User: The target is holo-[acyl-carrier-protein] synthase from Alphaproteobacteria.

Target sequence: MNIIGTGIDIVDVKRIATILKKKNNFKKRIFSIHEIKQSKNKKKNYHFFAKRFAAKEAFSKALGVGISEGLNFNEIEVFNSSKGKPSIKIRGKSINVVKKVTKKKRIKIFLSLTDESKYAIAMVIIAML

Starting minibinder: NSSLSEDERQQARENAKLAKAMLRMARDEGVPAEDIKELRRLWEETGMSIDDFSQVVLEALAKAVMKALENGEENQ

Backbone model:
């Protein structure tokens, strides 16, 4: 059982807010349909998106491949259990990118998220089972 | 070195908040208290950048995750 990779990302919430105000299709490229639907019930909408953006960046760093290698951020879905613990699910064509990098081994993705002041922080650990 | 701008001083205060948040995250995810204490000392004493500190914290977290997985496999 080994750590495949680790990643951390720190995101300025105001930068996310600015981007979301300017470009409608950015939201659809970065966030899954489920994440967008979840955001409708949040008063701290930009913190919600900033945390998810940070999580996707941290996952990309942990995996060692980026958007240019075929990893689609709207396919790295952050979801919460009933107790609010965040987790990552990989969907769509990005499943194949992950399987290629991990040589089709079973993996476990650990995600930790928080916001502090004007930033969102995500840490990702990818372990091979 | 004595001519820090207010923007630079504000960023330093924000970095201190970020460092404390990272230590809190690591503790909550199971990094031992002794390792948290050492990480705090490193942040306070070495003057490392927040980016470098984030990598040190991440390494400590990865170590704790690996140790937890190994204990589960041993069937103690």
């Amino acid at each position: 059982m080994n750590i495949i990779g680790t990643g951390i990302d720190i995101v300025d919430v105001k930068r996310i807010a600015t981007i979301l105000k300017k470009k409608n299709n950015f939201k659809k490229r970065i966030f899954s349909i489920h994440e967008i639907k979840q955001s409708k019930n949040k008063k701290k909408n930009y913190h919600f998106f900033a945390k998810r953006f940070a999580a996707k960046e941290a996952f990309s760093k942990a995996l060692g491949v980026g958007i240019s290698e075929g990893l689609n951020f709207n396919e790295i879905e952050v979801f919460n259990s009933s107790k609010g613990k965040p987790s990552i699910k990989i969907r769509g064509k990005s499943i194949n990118v992950v399987k290629k990098v991990t040589k089709k081994k079973r993996i476990k993705i650990f995600l930790s998220l928080t916001d502090e002041s004007k930033y969102a922080i995500a840490m990702v650990i990818i372990a091979m089972l | 070195n004595s001519s820090l701008s207010e923007d630079e001083r504000q960023q330093a205060r924000e970095n201190a908040k970020l460092a404390k948040a990272m230590l809190r995250m690591a503790r909550d995810e199971g990094v031992p208290a002794e390792d948290i204490k050492e990480l705090r000392r490193l942040w306070e004493e070495t003057g490392m950048s927040i980016d470098d500190f984030s990598q040190v914290v991440l390494e400590a977290l990865a170590k704790a995750v690996m140790k937890a997985l190994e204990n589960g496999e041993e069937n103690q």

Every structure and binding outcome here is a prediction from a modeled interface, not a measurement.

What happens with Q10Y, R24I, M25R and E73D in the binder?

Expert: Predicted affinity decreases. On the binder's first helix, Y10 gains a hydrogen bond to target K118, but I24 loses the salt bridge to target E116. R25 hydrogen-bonds to target S112 while giving up methionine's packing on L113 and I121, and D73 no longer reaches target M1. The lost ion pair and nonpolar packing plausibly outweigh the gains.

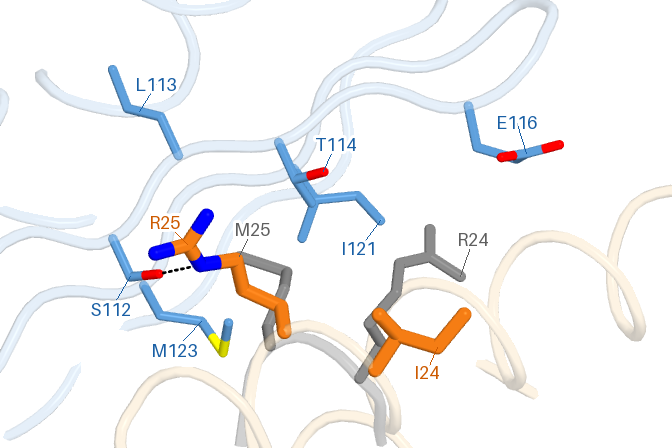
M25R and R24I near target S112, E116 and I121, with old side chains gray, new ones orange and target residues blue. Dashes in these pictures mark polar contacts in a single prediction; the description keeps to bonds found in a majority of the models.

User: What about E29A alone?

Expert: Computed binding goes up sharply, making this mutant the incumbent. E29, on the first helix, hydrogen-bonds to target S112, whereas alanine only grazes F110. Binder L58 also gains packing on target I125. Perhaps stripping water from the glutamate costs more than its hydrogen bond repays.

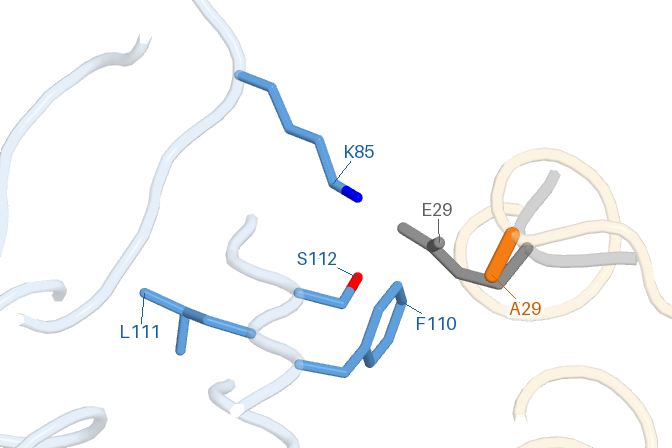
E29A beside target F110 and S112.

User: Next, Q11D, A21D, S54G and Q55L?

Expert: The calculation strongly disfavors them and yields no reliable pose. In the incumbent, A21 rests against target E116, so aspartate might be repelled there. Glycine could also loosen the third helix where S54 meets target I8. Q11 and Q55 make only marginal contact.

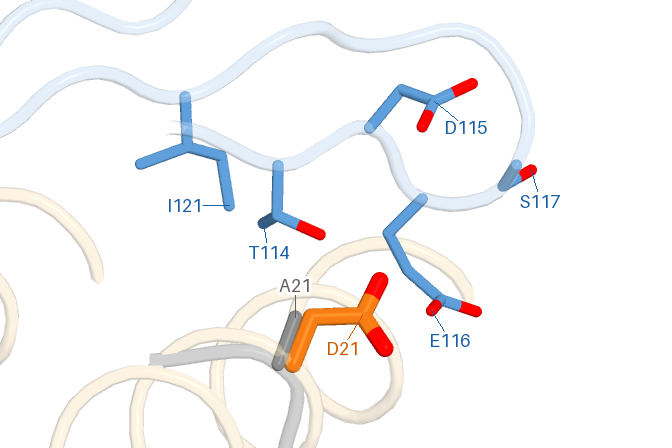
A21D overlaid on the earlier pose, near target D115 and E116.

User: How do K17A, S54A, L69H and E70D fare?

Expert: Predicted binding is much weaker. A17 and A54 keep their contacts with target E116 and I8, and D70 stays peripheral. H69, late in the third helix, retains target M1 but loses leucine's contact with K108. Losing the leucine, or lysine's charge near E116, may matter, though the modest contact changes hardly explain the drop.

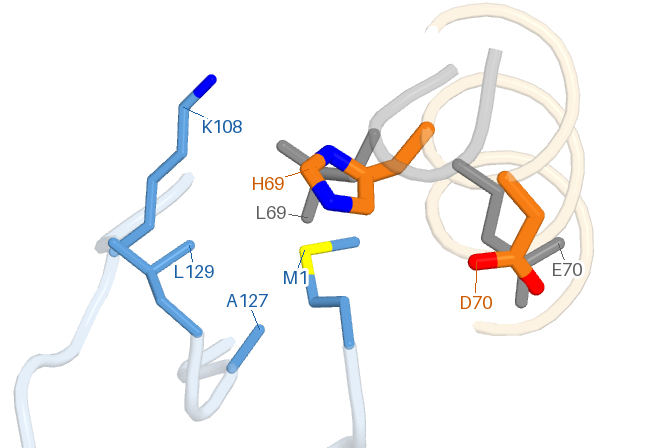
L69H and E70D near target M1 and K108.

User: And A21K by itself?

Expert: It is predicted to be very damaging. Like alanine, lysine packs on target E116, and it adds a hydrogen bond to the D115 backbone. However, binder R24 loses its salt bridge to E116, and L58 loses target I125. A long side chain seems to crowd this spot despite its complementary charge.

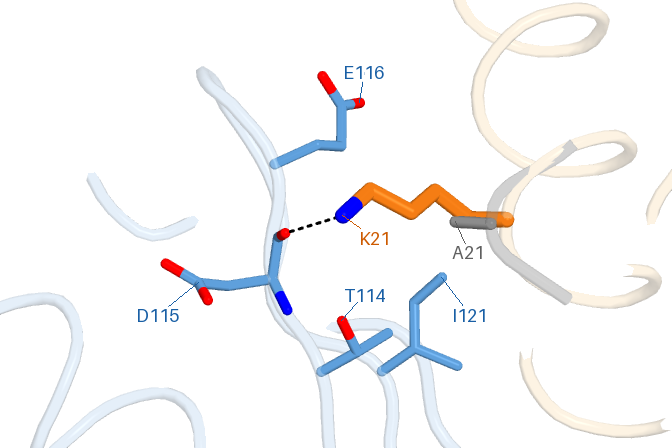
A21K beside target D115 and E116.

User: What do M22L, D51H and E70K do?

Expert: Predicted affinity increases, and this mutant becomes the incumbent. M22 packs on target I8, I10 and M123, while L22 just brushes I8, I121 and M123. H51, like D51, has no stable contact, and position 70 still skims target M1. The contacts don't explain the gain, and no single mutation can be credited.

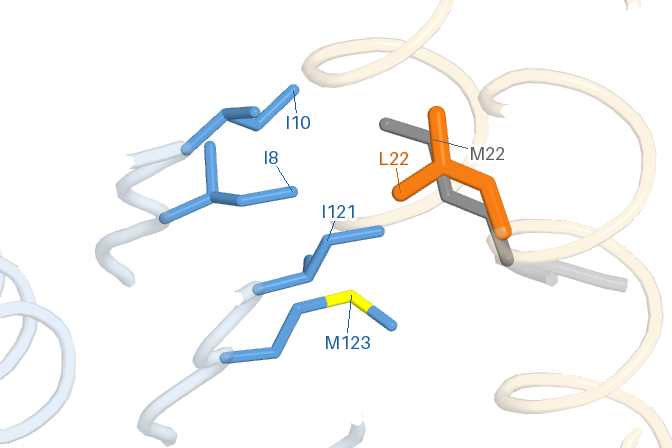
M22L among target I8, I10, I121 and M123.

User: Then K17R, L18E, L69Y and E74N?

Expert: Computed binding falls steeply, with no dependable pose. The incumbent's L18 sits on target I10, Y119 and I121, a hydrophobic patch that should suit glutamate poorly. Tyrosine may also be too bulky where L69 meets target M1 and F110. K17 is only lightly engaged, and E74 is free.

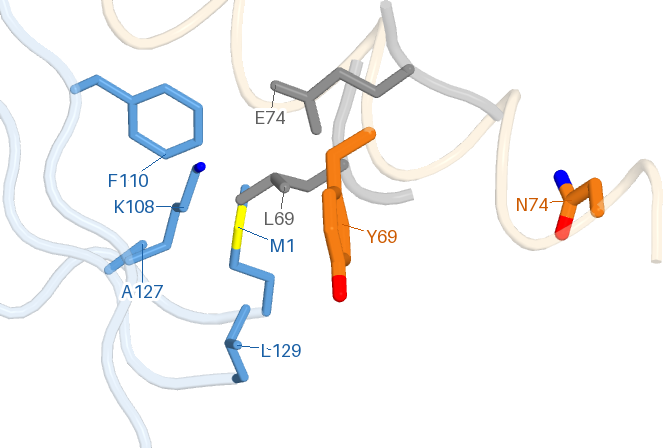
L69Y and E74N, with target M1, K108 and F110.

User: Does E74D matter?

Expert: It is predicted to be tolerated, with essentially no change, so the incumbent stays. Neither acid makes lasting target contact from this end of the third helix.

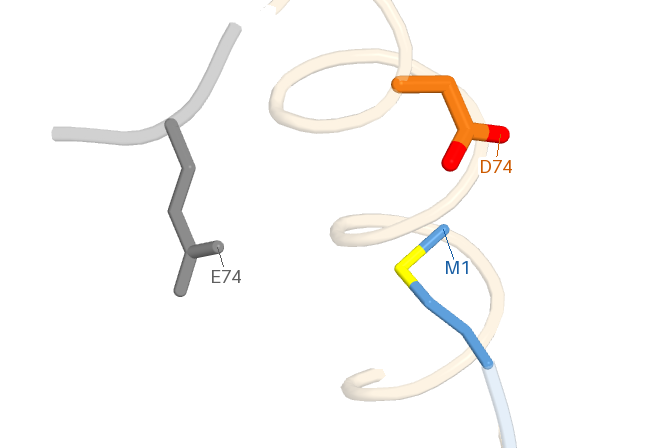
E74D near target M1, with the old binder overlaid on the new pose.

User: What about L22D, M25V, A62Y and K70R?

Expert: Predicted binding is far weaker, and the pose is uncertain. Aspartate would put a charge by target I8, I121 and M123. Valine probably cannot match M25's reach across target S112, L113, T114, I121 and M123. Tyrosine may not fit where A62 approaches target I3, T6 and I125, while position 70 is peripheral.

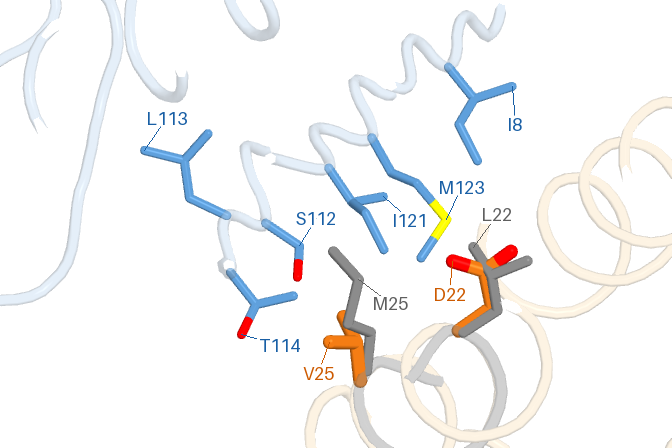
M25V and L22D overlaid on the earlier pose, near target I8, T114, I121 and M123.

User: How about A21N, L22Y, Q55I and Q76E?

Expert: This mutant is heavily disfavored by the calculation. N21 hydrogen-bonds to target E116, and Y22 packs more fully than leucine on I8, I121 and M123. I55 and E76 make no stable contact. Meanwhile binder E14 loses its hydrogen bond to target S117, and L18 loses Y119, suggesting that the larger side chains displace the first helix.

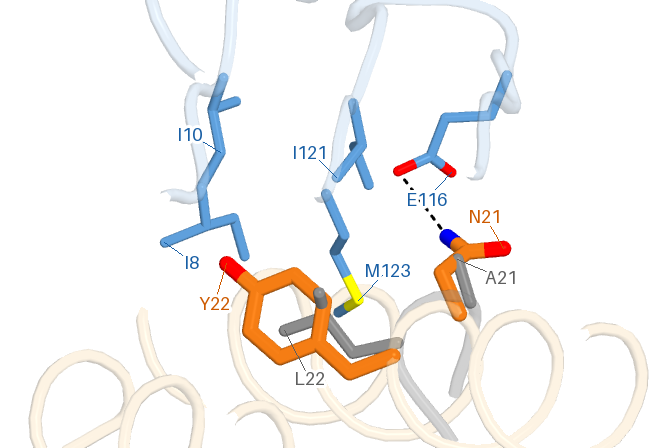
L22Y and A21N near target I8, E116, I121 and M123.

User: And E14I alone?

Expert: Predicted affinity is about the same, and the incumbent stands. E14 hydrogen-bonds to target S117 and packs on K118 and Y119. Isoleucine keeps only Y119, while binder K17 and L18 gain packing on target E116. The hydrogen bond appears dispensable.

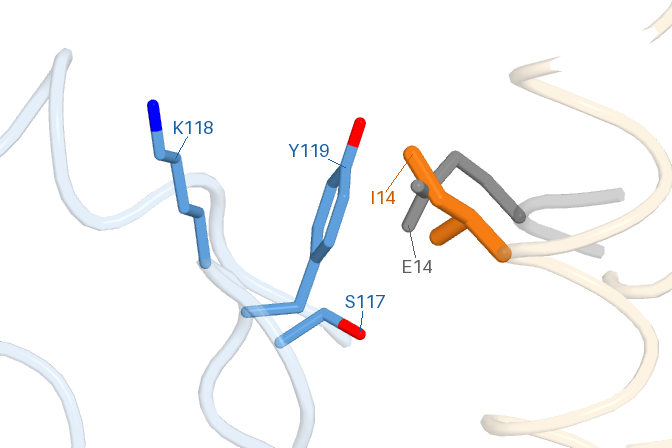
E14I beside target S117, K118 and Y119.

User: What comes of M25F, E74F and Q76D?

Expert: Computed binding goes down greatly, and no trustworthy pose emerges. E74 and Q76 lie outside the interface, so suspicion falls on position 25. A rigid ring may not follow the target strands around T114 and I121 as flexible methionine does.

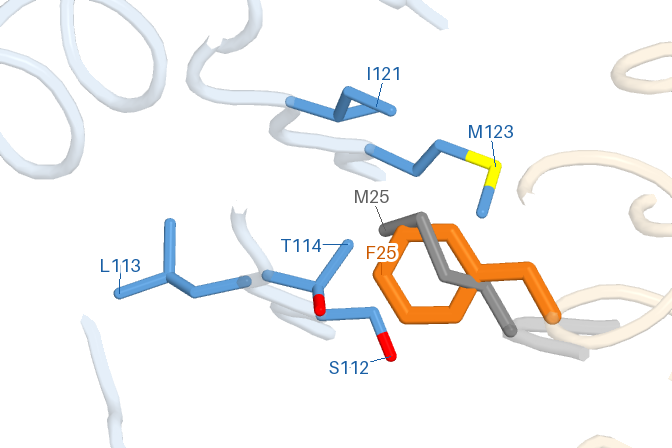
M25F against target S112, L113, T114, I121 and M123.

User: Next, Q11W, V57W, M66N and Q76Y?

Expert: Together they are predicted to be severely damaging. W57 packs on target I8 and M123, which valine scarcely reaches, but binder M25 loses target L113 and M123, perhaps crowded out. Polar N66 only brushes target M1, N2 and I3, where methionine packs well. Positions 11 and 76 remain marginal.

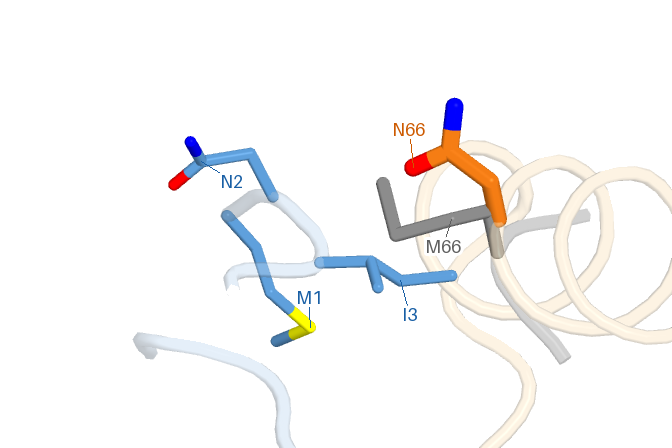
M66N beside target M1, N2 and I3.

User: What does E14G do?

Expert: Predicted affinity decreases dramatically. Glycine loses glutamate's contacts with target S117, K118 and Y119. Since isoleucine is tolerated, this position probably needs a side chain to cover Y119, to support the helix, or both.

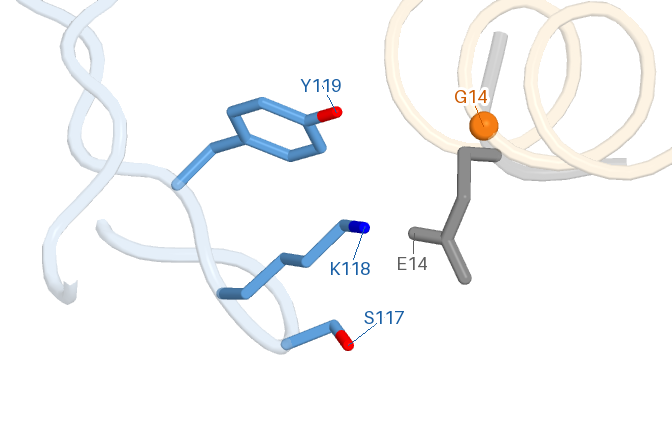
E14G near target S117, K118 and Y119.

User: And E14I with S54A, L61A and M66L?

Expert: The combination is predicted to be advantageous and becomes the incumbent. I14 trades glutamate's hydrogen bond for packing on target S117 and keeps Y119. On the third helix, A54 retains target I8, A61 keeps M123 but loses I125, and L66 preserves M1, N2 and I3. Binder K70 now packs on target M1. E14I alone is neutral, so the gain probably involves the others, perhaps through a closer fit.

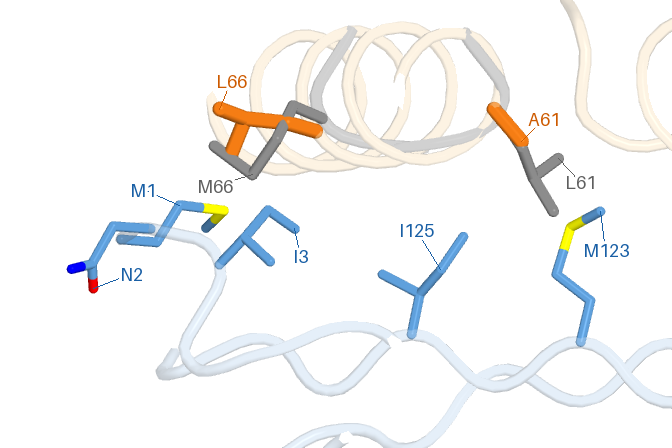
M66L and L61A near target M1, I3, M123 and I125.

User: How do L22I, I50F, A54M and Q55W compare?

Expert: Predicted binding is weaker. I22 keeps target I121, and F50 still only grazes I10. M54 reaches target I10 as well as I8, and W55 packs more closely on I8, while binder L69 loses target F110. The added bulk may tilt the third helix, but the contacts give no clear cause.

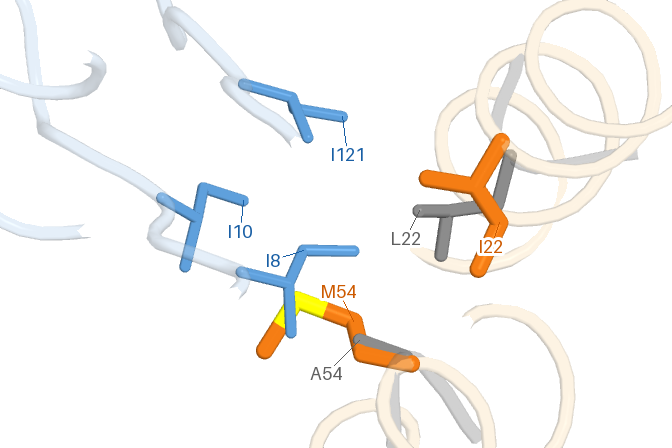
A54M and L22I near target I8, I10 and I121.

User: Which design is best overall, and what does this target want?

Expert: The best carries E14I, M22L, E29A, D51H, S54A, L61A, M66L and E70K. Its interface is modeled with confidence, and its predicted binding is far stronger than the starting design's.

Final sequence: NSSLSEDERQQARINAKLAKALLRMARDAGVPAEDIKELRRLWEETGMSIHDFAQVVLEAAAKAVLKALKNGEENQ

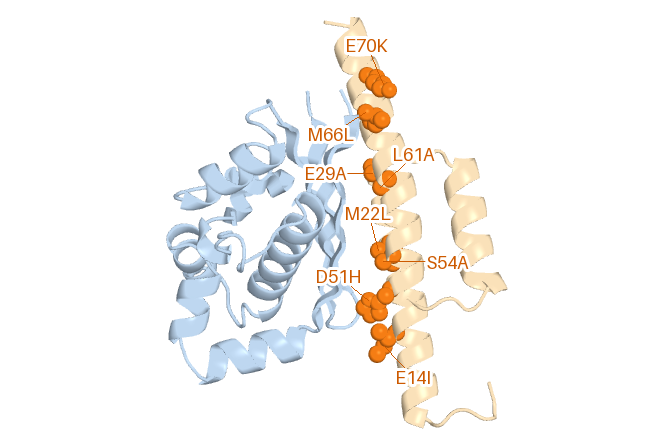
The final complex, with the target pale blue, the binder pale orange and mutated side chains as orange spheres.

The predictions favor two helices laying mostly nonpolar side chains across the target's strands. On the binder's first helix, isoleucine or glutamate at 14 covers target Y119, L18 and L22 meet I121, and flexible M25 spans the strands from S112 to M123. R24 pairs with target E116. Alanine is favored over lysine at 21 and over glutamate at 29.

On the third helix, binder L58 covers target T6, G7, I8 and M123, V65 meets F110 and I125, and L66 and L69 cover the region around M1. Alanines at 54, 61 and 62 suit the best design, though none is tested alone.

The clearest things to avoid are glycine at 14 and a return of lysine at 21 or glutamate at 29. Combined mutants also caution, less firmly, against charges at 18, 22 and 25, asparagine at 66, and large rings at the center of the interface. Extra hydrogen bonds or contacts do not by themselves raise predicted affinity.